Mutating a minibinder against conjugal transfer protein TraD from Hyphomicrobiales

Target, TraD (possibly a single domain): MTAERKQEAREKFLLGGIVVKAGLLRADRAFLLGGLLELAKVVPGSVEHRRLCDAGEQAFKPPSLDNLSPRTDESAKWR

Starting binder: SRVARELLKTLEEILKEYPSEKDYVLFGVFFIYEDEVPADDAMEIIEESPDFSRLSNKAKRFLVRLADALSKMSEEDRRKLVEKLEKIILSN

In silico complex, binder last:
């Protein structure tokens, strides 16, 4: 695939992953769009905008730092 | 075809072994189908994603193998396979 098409595909994939992570992949499509329209009204730089960014950053973090732990653990954890 | 049957079986195994991955796999199937993503690009894109890179190795290999298989099929066969995959995912 071309470099431009690949970059567009990468961006679509990331956005789809966000929708899945939010638990909204199979939500009513009108509901999803309505929620995004409300989100778009949040002013960049506002307290609400910062709060949402902080929540999203937290959600993007790996589940935990368990990967630092295991000595020789049969239930090896992967992040 | 044989590859298609193997993909269907692998999907059923993923849904049993890794049920929490269901919606990521569903999205991945449609993404690969709609954007006609080649196997090598799918591998790269999956591993660069913060969430998809954490999928089970079985699910990641399934998506890459699906991309390879779809690239070798007619549009009719591509659509039929994806419809079967969707049916399995949504019935579980």
């Amino acid at each position: 695939m071309t470099a431009e098409r690949k970059q567009e595909a990468r961006e679509k994939f990331l956005l789809g992953g966000i929708v899945v992570k939010a638990g909204l992949l199979r939500a009513d499509r009108a509901f999803l769009l309505g929620g995004l329209l409300e989100l778009a009204k949040v002013v960049p730089g506002s307290v609400e905008h910062r709060r949402l960014c902080d929540a999203g950053e937290q959600a993007f973090k790996p589940p935990s730092l368990d990967n630092l732990s295991p000595r020789t653990d049969e239930s090896a954890k992967w992040r | 075809s044989r590859v298609a049957r193997e993909l269907l079986k692998t999907l059923e195994e993923i849904l049993k072994e890794y049920p929490s991955e269901k919606d990521y796999v569903l999205f991945g199937v449609f993404f690969i189908y709609e954007d006609e993503v080649p196997a090598d690009d799918a591998m790269e894109i999956i591993e660069e994603s913060p969430d998809f890179s954490r999928l089970s190795n079985k699910a990641k290999r399934f998506l890459v193998r699906l991309a390879d298989a779809l690239s070798k099929m007619s549009e009719e066969d591509r659509r039929k396979l994806v419809e079967k995959l969707e049916k399995i995912i949504l019935s579980n």

All structures and binding outcomes here are computed predictions, and none comes from an assay.

The first mutant of the binder, Glu44→Pro/Phe52→Ile, is predicted to bind far more weakly than the starting baseline. Glu44, in helix 3, forms salt bridges with the target's Lys6 and Arg10; proline loses them and may distort the helix. In the following loop, Ile52 keeps the target's Phe13 but no longer reaches Gly17. Either mutation could be responsible.

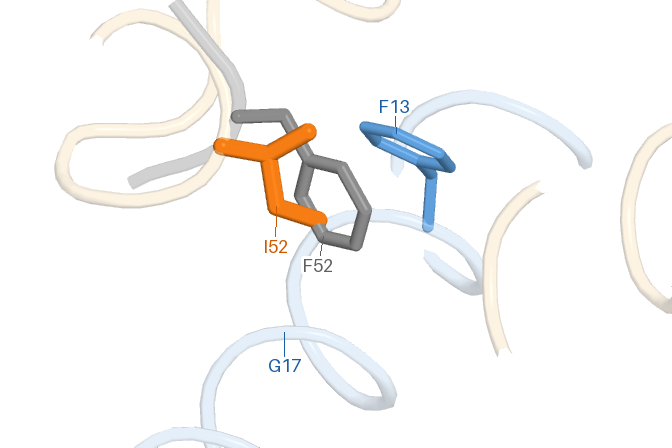
Phe52→Ile near the target's Phe13 and Gly17, with the old side chain gray, the new one orange and target residues blue. In every panel, a dashed line is a polar contact in that particular model; a bond that most other predictions lack is treated as absent in the text.

Val37→Ala/Leu90→Ile is a poorer predicted binder. Loop residue Val37 rests against the target's Met1, which the shorter alanine only grazes, while position 90 brushes the target's Arg26 either way. Binder Asp35 also loses its salt bridge to the target's Lys12.

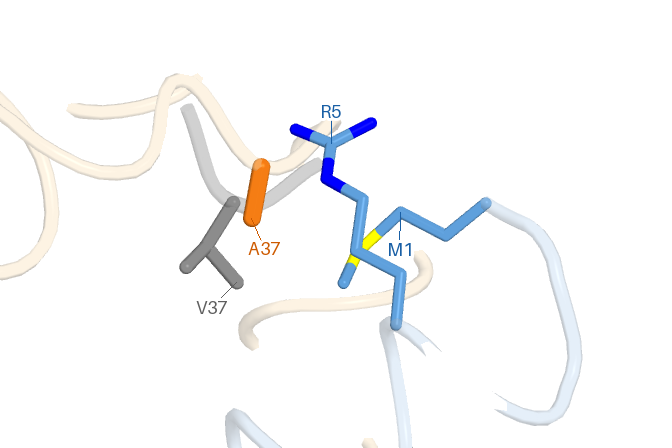
Val37→Ala beside the target's Met1 and Arg5.

Val37→Ala/Glu44→Ala is expected to hurt badly. Neither alanine holds on to the target, so the Lys6 and Arg10 salt bridges go, along with packing around Met1. Alanine suits a helix, which suggests that the missing charge at 44 matters even without a proline.

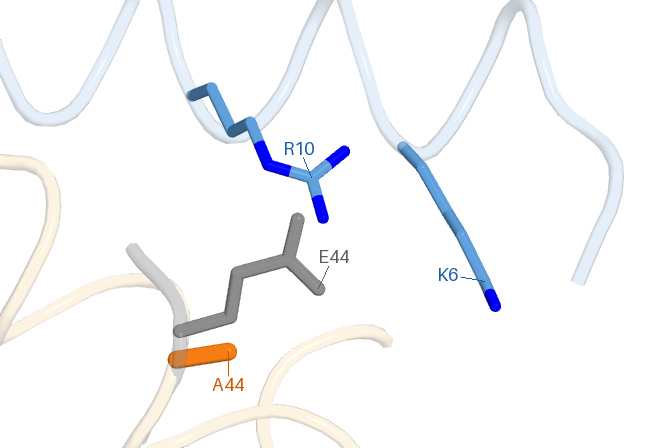
Glu44→Ala with the target's Lys6 and Arg10.

With Asp23→Arg/Asp41→Asn, binding is far less likely, by the model, which cannot place the binder reliably. In the baseline, Asp23 of helix 2 touches the target's Leu25 and pairs with Arg26, while Asp41 of helix 3 pairs with its Lys6. Reversing one charge and neutralizing the other probably suits this basic surface poorly.

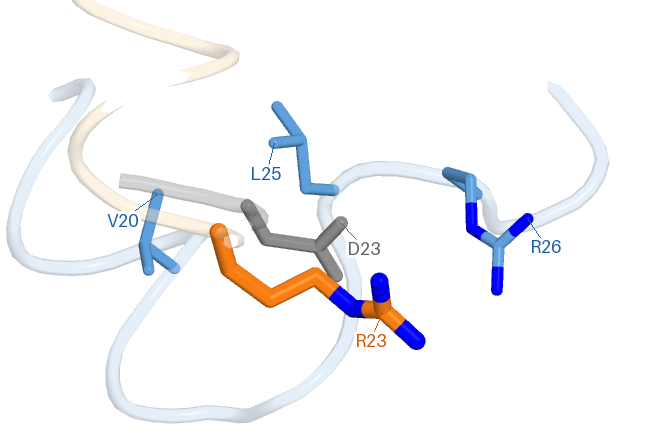
Asp23→Arg near the target's Val20, Leu25 and Arg26.

Tyr24→Met alone gives a much poorer predicted binder. Both side chains lie against the target's Val20 from helix 2, so the contacts don't explain the drop. Perhaps the broad, rigid ring fits in a way that a flexible chain cannot.

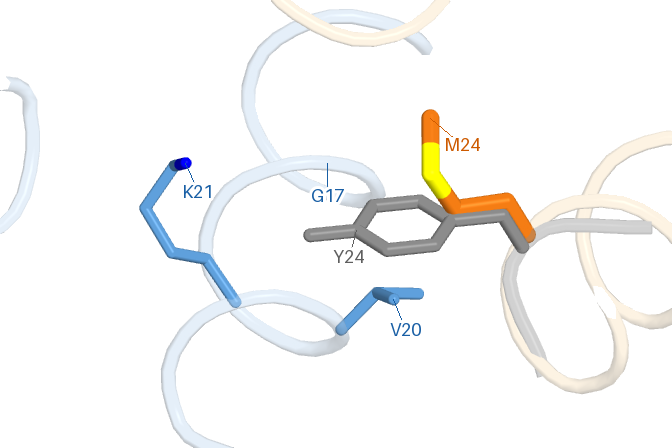
Tyr24→Met near the target's Gly17, Val20 and Lys21.

Asp23→Ile/Ser53→Asn is far less likely to bind, by the model, and its position on the target is uncertain. Isoleucine cannot replace the salt bridge to the target's Arg26, while loop residue Ser53 has no lasting contact to lose. That points toward Asp23, though neither mutation is tested alone.

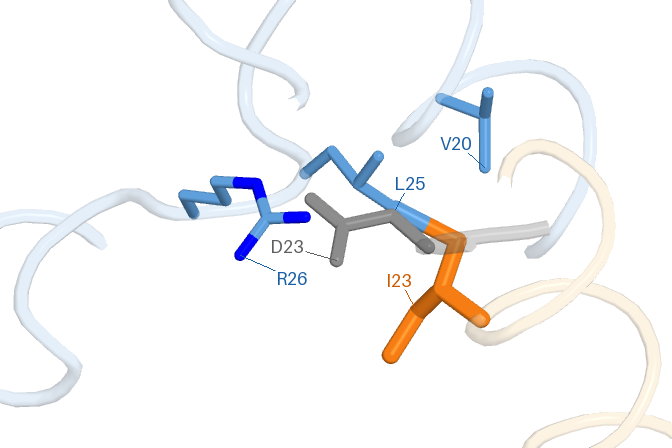
Asp23→Ile near the target's Val20, Leu25 and Arg26.

Glu36→Gln/Arg54→Ala leaves predicted binding about the same, and the baseline stays. Both are loop positions, and 36 only skims the target before and after. Ala54 gives up contact with the target's Pro62 but also removes a positive charge near its Lys21, so the effects may cancel.

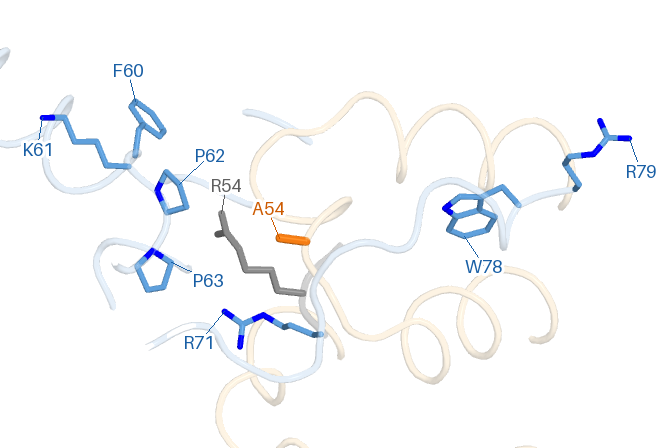
Arg54→Ala with target residues including Phe60, Lys61 and Pro62.

For Ile45→Arg/Glu48→Gln, predicted binding is far weaker, with no dependable bound structure. In the baseline's helix 3, Ile45 lies against the target's Arg10 and Phe13, and Glu48 forms a salt bridge with that arginine. Adding a positive charge there while removing a negative one plausibly repels the target.

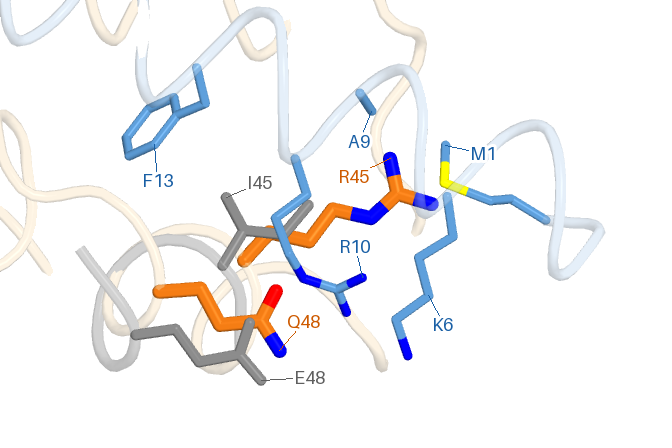
Ile45→Arg/Glu48→Gln, overlaid on the baseline's pose, near the target's Lys6, Arg10 and Phe13.

Phe30→Arg/Ser49→Ala is predicted to bind more tightly and becomes the baseline. Loop position 49 still touches the target's Phe13, and a methyl group may suit that ring better than a hydroxyl. In helix 2, Phe30 makes no lasting contact, and Arg30 lands near the target's Arg29, a like-charge pairing that hardly explains a gain. The credit cannot be divided.

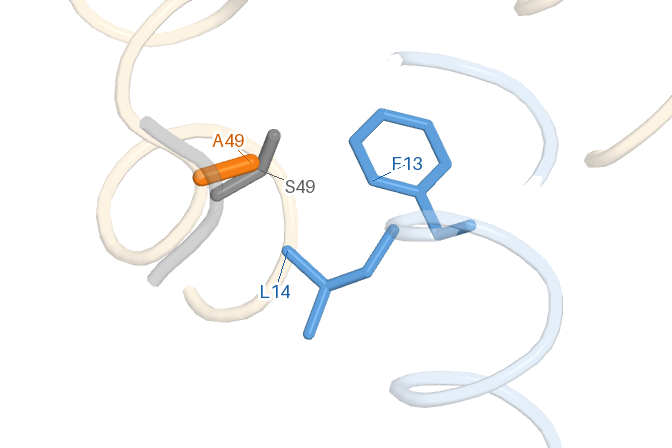
Ser49→Ala beside the target's Phe13 and Leu14.

Asp35→Asn/Ala42→Met is expected to help, and both mutations are carried forward. At the end of helix 2, Asn35 trades a salt bridge with the target's Lys12 for a hydrogen bond and keeps the backbone hydrogen bond to its Arg5. Met42 reaches from helix 3 to the target's Phe13, which alanine does not. More nonpolar contact is a plausible cause, though binder Arg54 also gains a hydrogen bond to the target's Phe60 backbone.

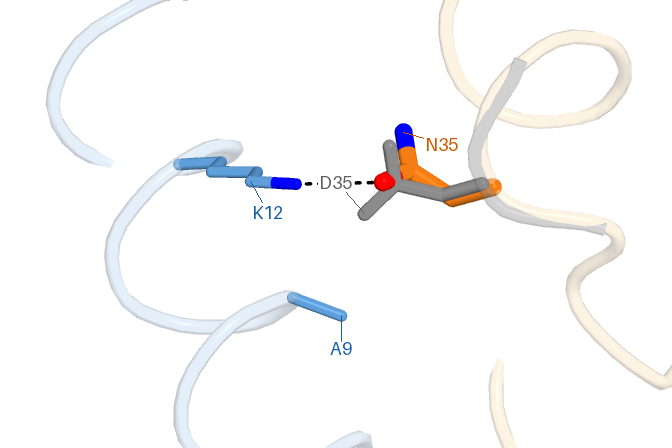
Asp35→Asn near the target's Ala9 and Lys12.

Glu44→Phe/Arg54→Met is a far poorer predicted binder. Phe44 drops the salt bridges to the target's Lys6 and Arg10 and finds nothing in return. Position 54 swaps its hydrogen bond to the target's Phe60 for one from its own backbone to Arg71. Since an earlier mutant tolerates losing Arg54, the missing glutamate is the likelier cause.

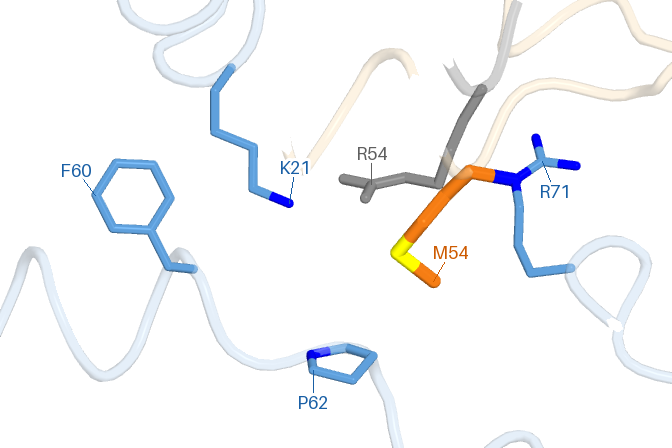
Arg54→Met among the target's Lys21, Phe60, Pro62 and Arg71.

Tyr24→Leu/Leu90→Glu is predicted to bind much more weakly. Leu24 still meets the target's Val20, but binder Leu26 slips away from the target's Arg26, and Glu90, in helix 5, forms no salt bridge with it. As with methionine, simply being hydrophobic at 24 seems insufficient.

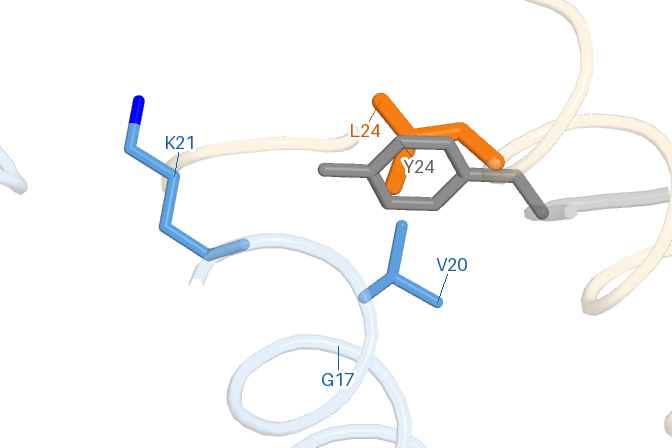
Tyr24→Leu near the target's Gly17, Val20 and Lys21.

Ile45→Phe makes a better predicted binder and is kept. In the baseline, the isoleucine touches only the target's Phe13, whereas the ring spreads across Lys6, Ala9, Arg10 and Phe13. It likely fills the space by the small alanine and covers the nonpolar stems of the basic side chains. Binder Met43 also gains the target's Trp78 and Arg79, while contacts with Met1 and Arg5 are lost. Here the gain belongs to one mutation.

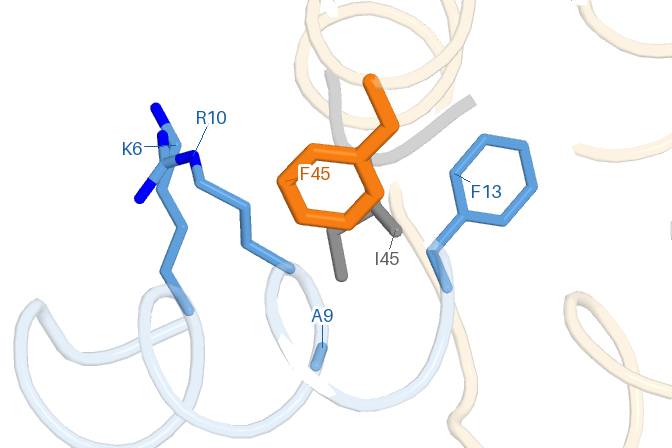
Ile45→Phe against the target's Lys6, Ala9, Arg10 and Phe13.

Tyr24→Val/Glu36→Phe is expected to hurt severely. Val24 keeps the target's Val20, and Phe36 only grazes its Met1, as glutamate does. Binder Leu26 again loses the target's Arg26. Valine is small and a poor helix former, but the shared feature of the replacements at 24 is the missing tyrosine ring and hydroxyl.

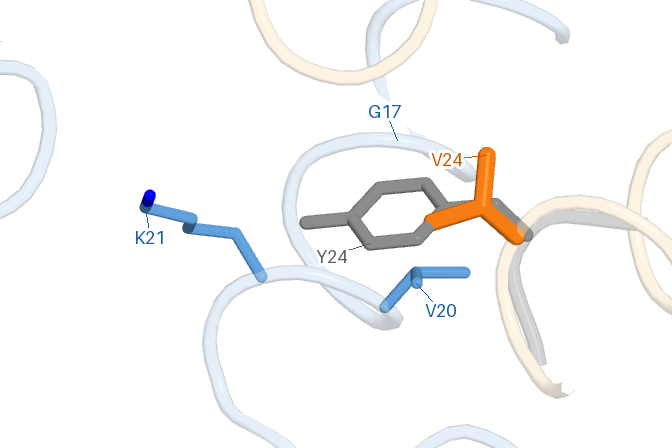
Tyr24→Val near the target's Gly17, Val20 and Lys21.

Predicted binding weakens with Asp41→Glu/Glu44→Asp, although both charges are preserved. The longer Glu41 hydrogen bonds to the backbone of the target's Met1 but loses its salt bridge to Lys6. The shorter Asp44 holds Lys6 and lets go of Arg10. Reach appears to matter along with charge.

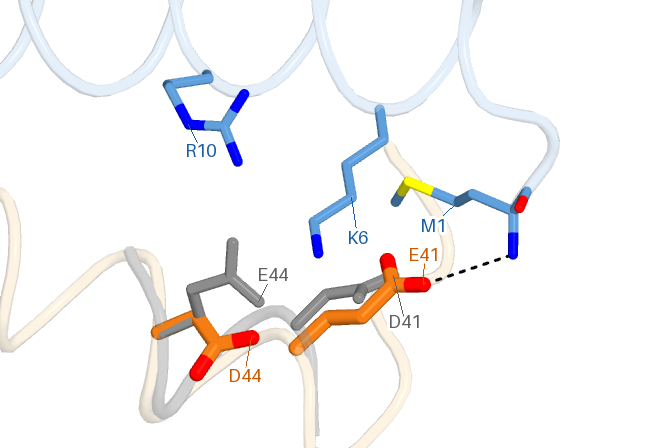
Asp41→Glu/Glu44→Asp with the target's Met1, Lys6 and Arg10.

Asp23→Glu/Phe31→Met is much less likely to bind, by the model. Glu23 keeps the target's Leu25 and Arg26, and Met31, in helix 2, meets the same Ala9, Lys12 and Phe13 as the ring it replaces. These contacts don't account for the result, though a few others fall away, including binder Leu26 against the target's Arg26.

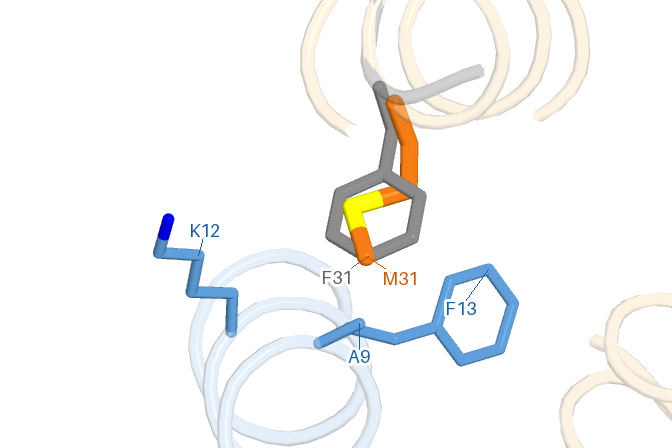
Phe31→Met beside the target's Ala9, Lys12 and Phe13.

Phe31→Met/Phe45→Leu gives a far poorer predicted binder. Met31 again keeps its neighbors, but Leu45 covers only the target's Arg10 and Phe13, giving up Lys6 and Ala9. Contacts with its Met1 and Arg5 return without rescuing the design. Removing both rings probably loosens the fit around the target's Phe13.

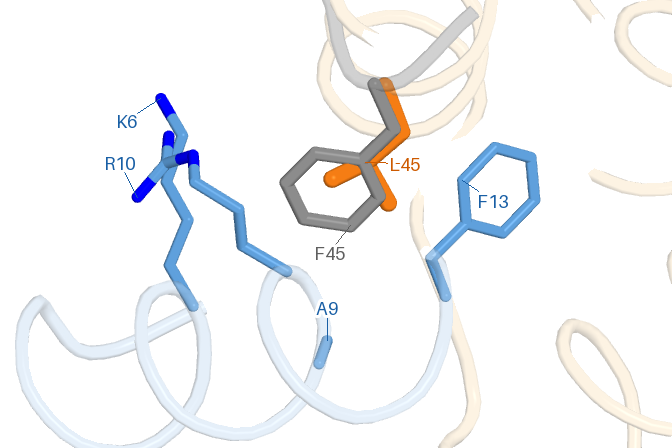
Phe45→Leu against the target's Lys6, Ala9, Arg10 and Phe13.

The best design carries Phe30→Arg/Asp35→Asn/Ala42→Met/Ile45→Phe/Ser49→Ala. It is predicted to bind far more tightly than the starting binder, and its interface is modelled with confidence.

Final binder: SRVARELLKTLEEILKEYPSEKDYVLFGVRFIYENEVPADDMMEFIEEAPDFSRLSNKAKRFLVRLADALSKMSEEDRRKLVEKLEKIILSN

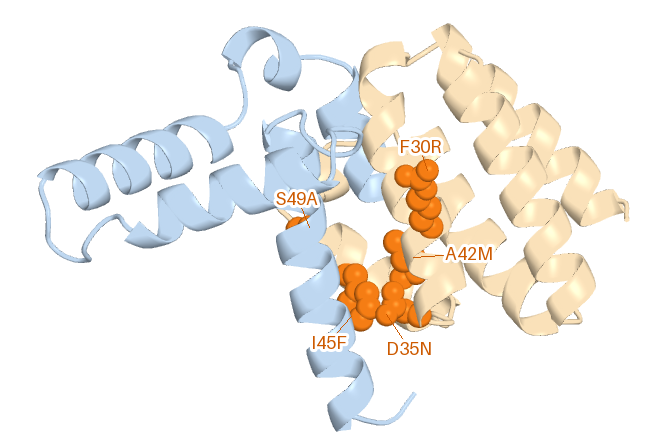
The final complex, with the target pale blue, the binder pale orange and side chains that differ from the start as orange spheres.

The predictions favor a nonpolar cluster around the target's Phe13, built from binder Phe27, Phe31, Met42, Phe45, Ala49 and Phe52. The clearest evidence is for an aromatic ring at 45 and for keeping Tyr24 against the target's Val20. Phenylalanine also looks preferable at 31, though it is never changed alone. The final model adds contacts from binder helices 3 and 4 to the target's Trp78, but no mutant tests these directly.

Around that core, the predictions favor acids that reach the target's basic residues: Asp23 for Arg26, Asp41 for Lys6, Glu44 for Lys6 and Arg10, and Glu48 for Arg10. Binder positions 35, 36 and 54 appear more forgiving. By the model, the things to avoid are removing or resizing those key acids, putting positive charge at 23 or 45, and trading the interface's aromatic rings for aliphatic side chains, even when the same neighbors stay in contact.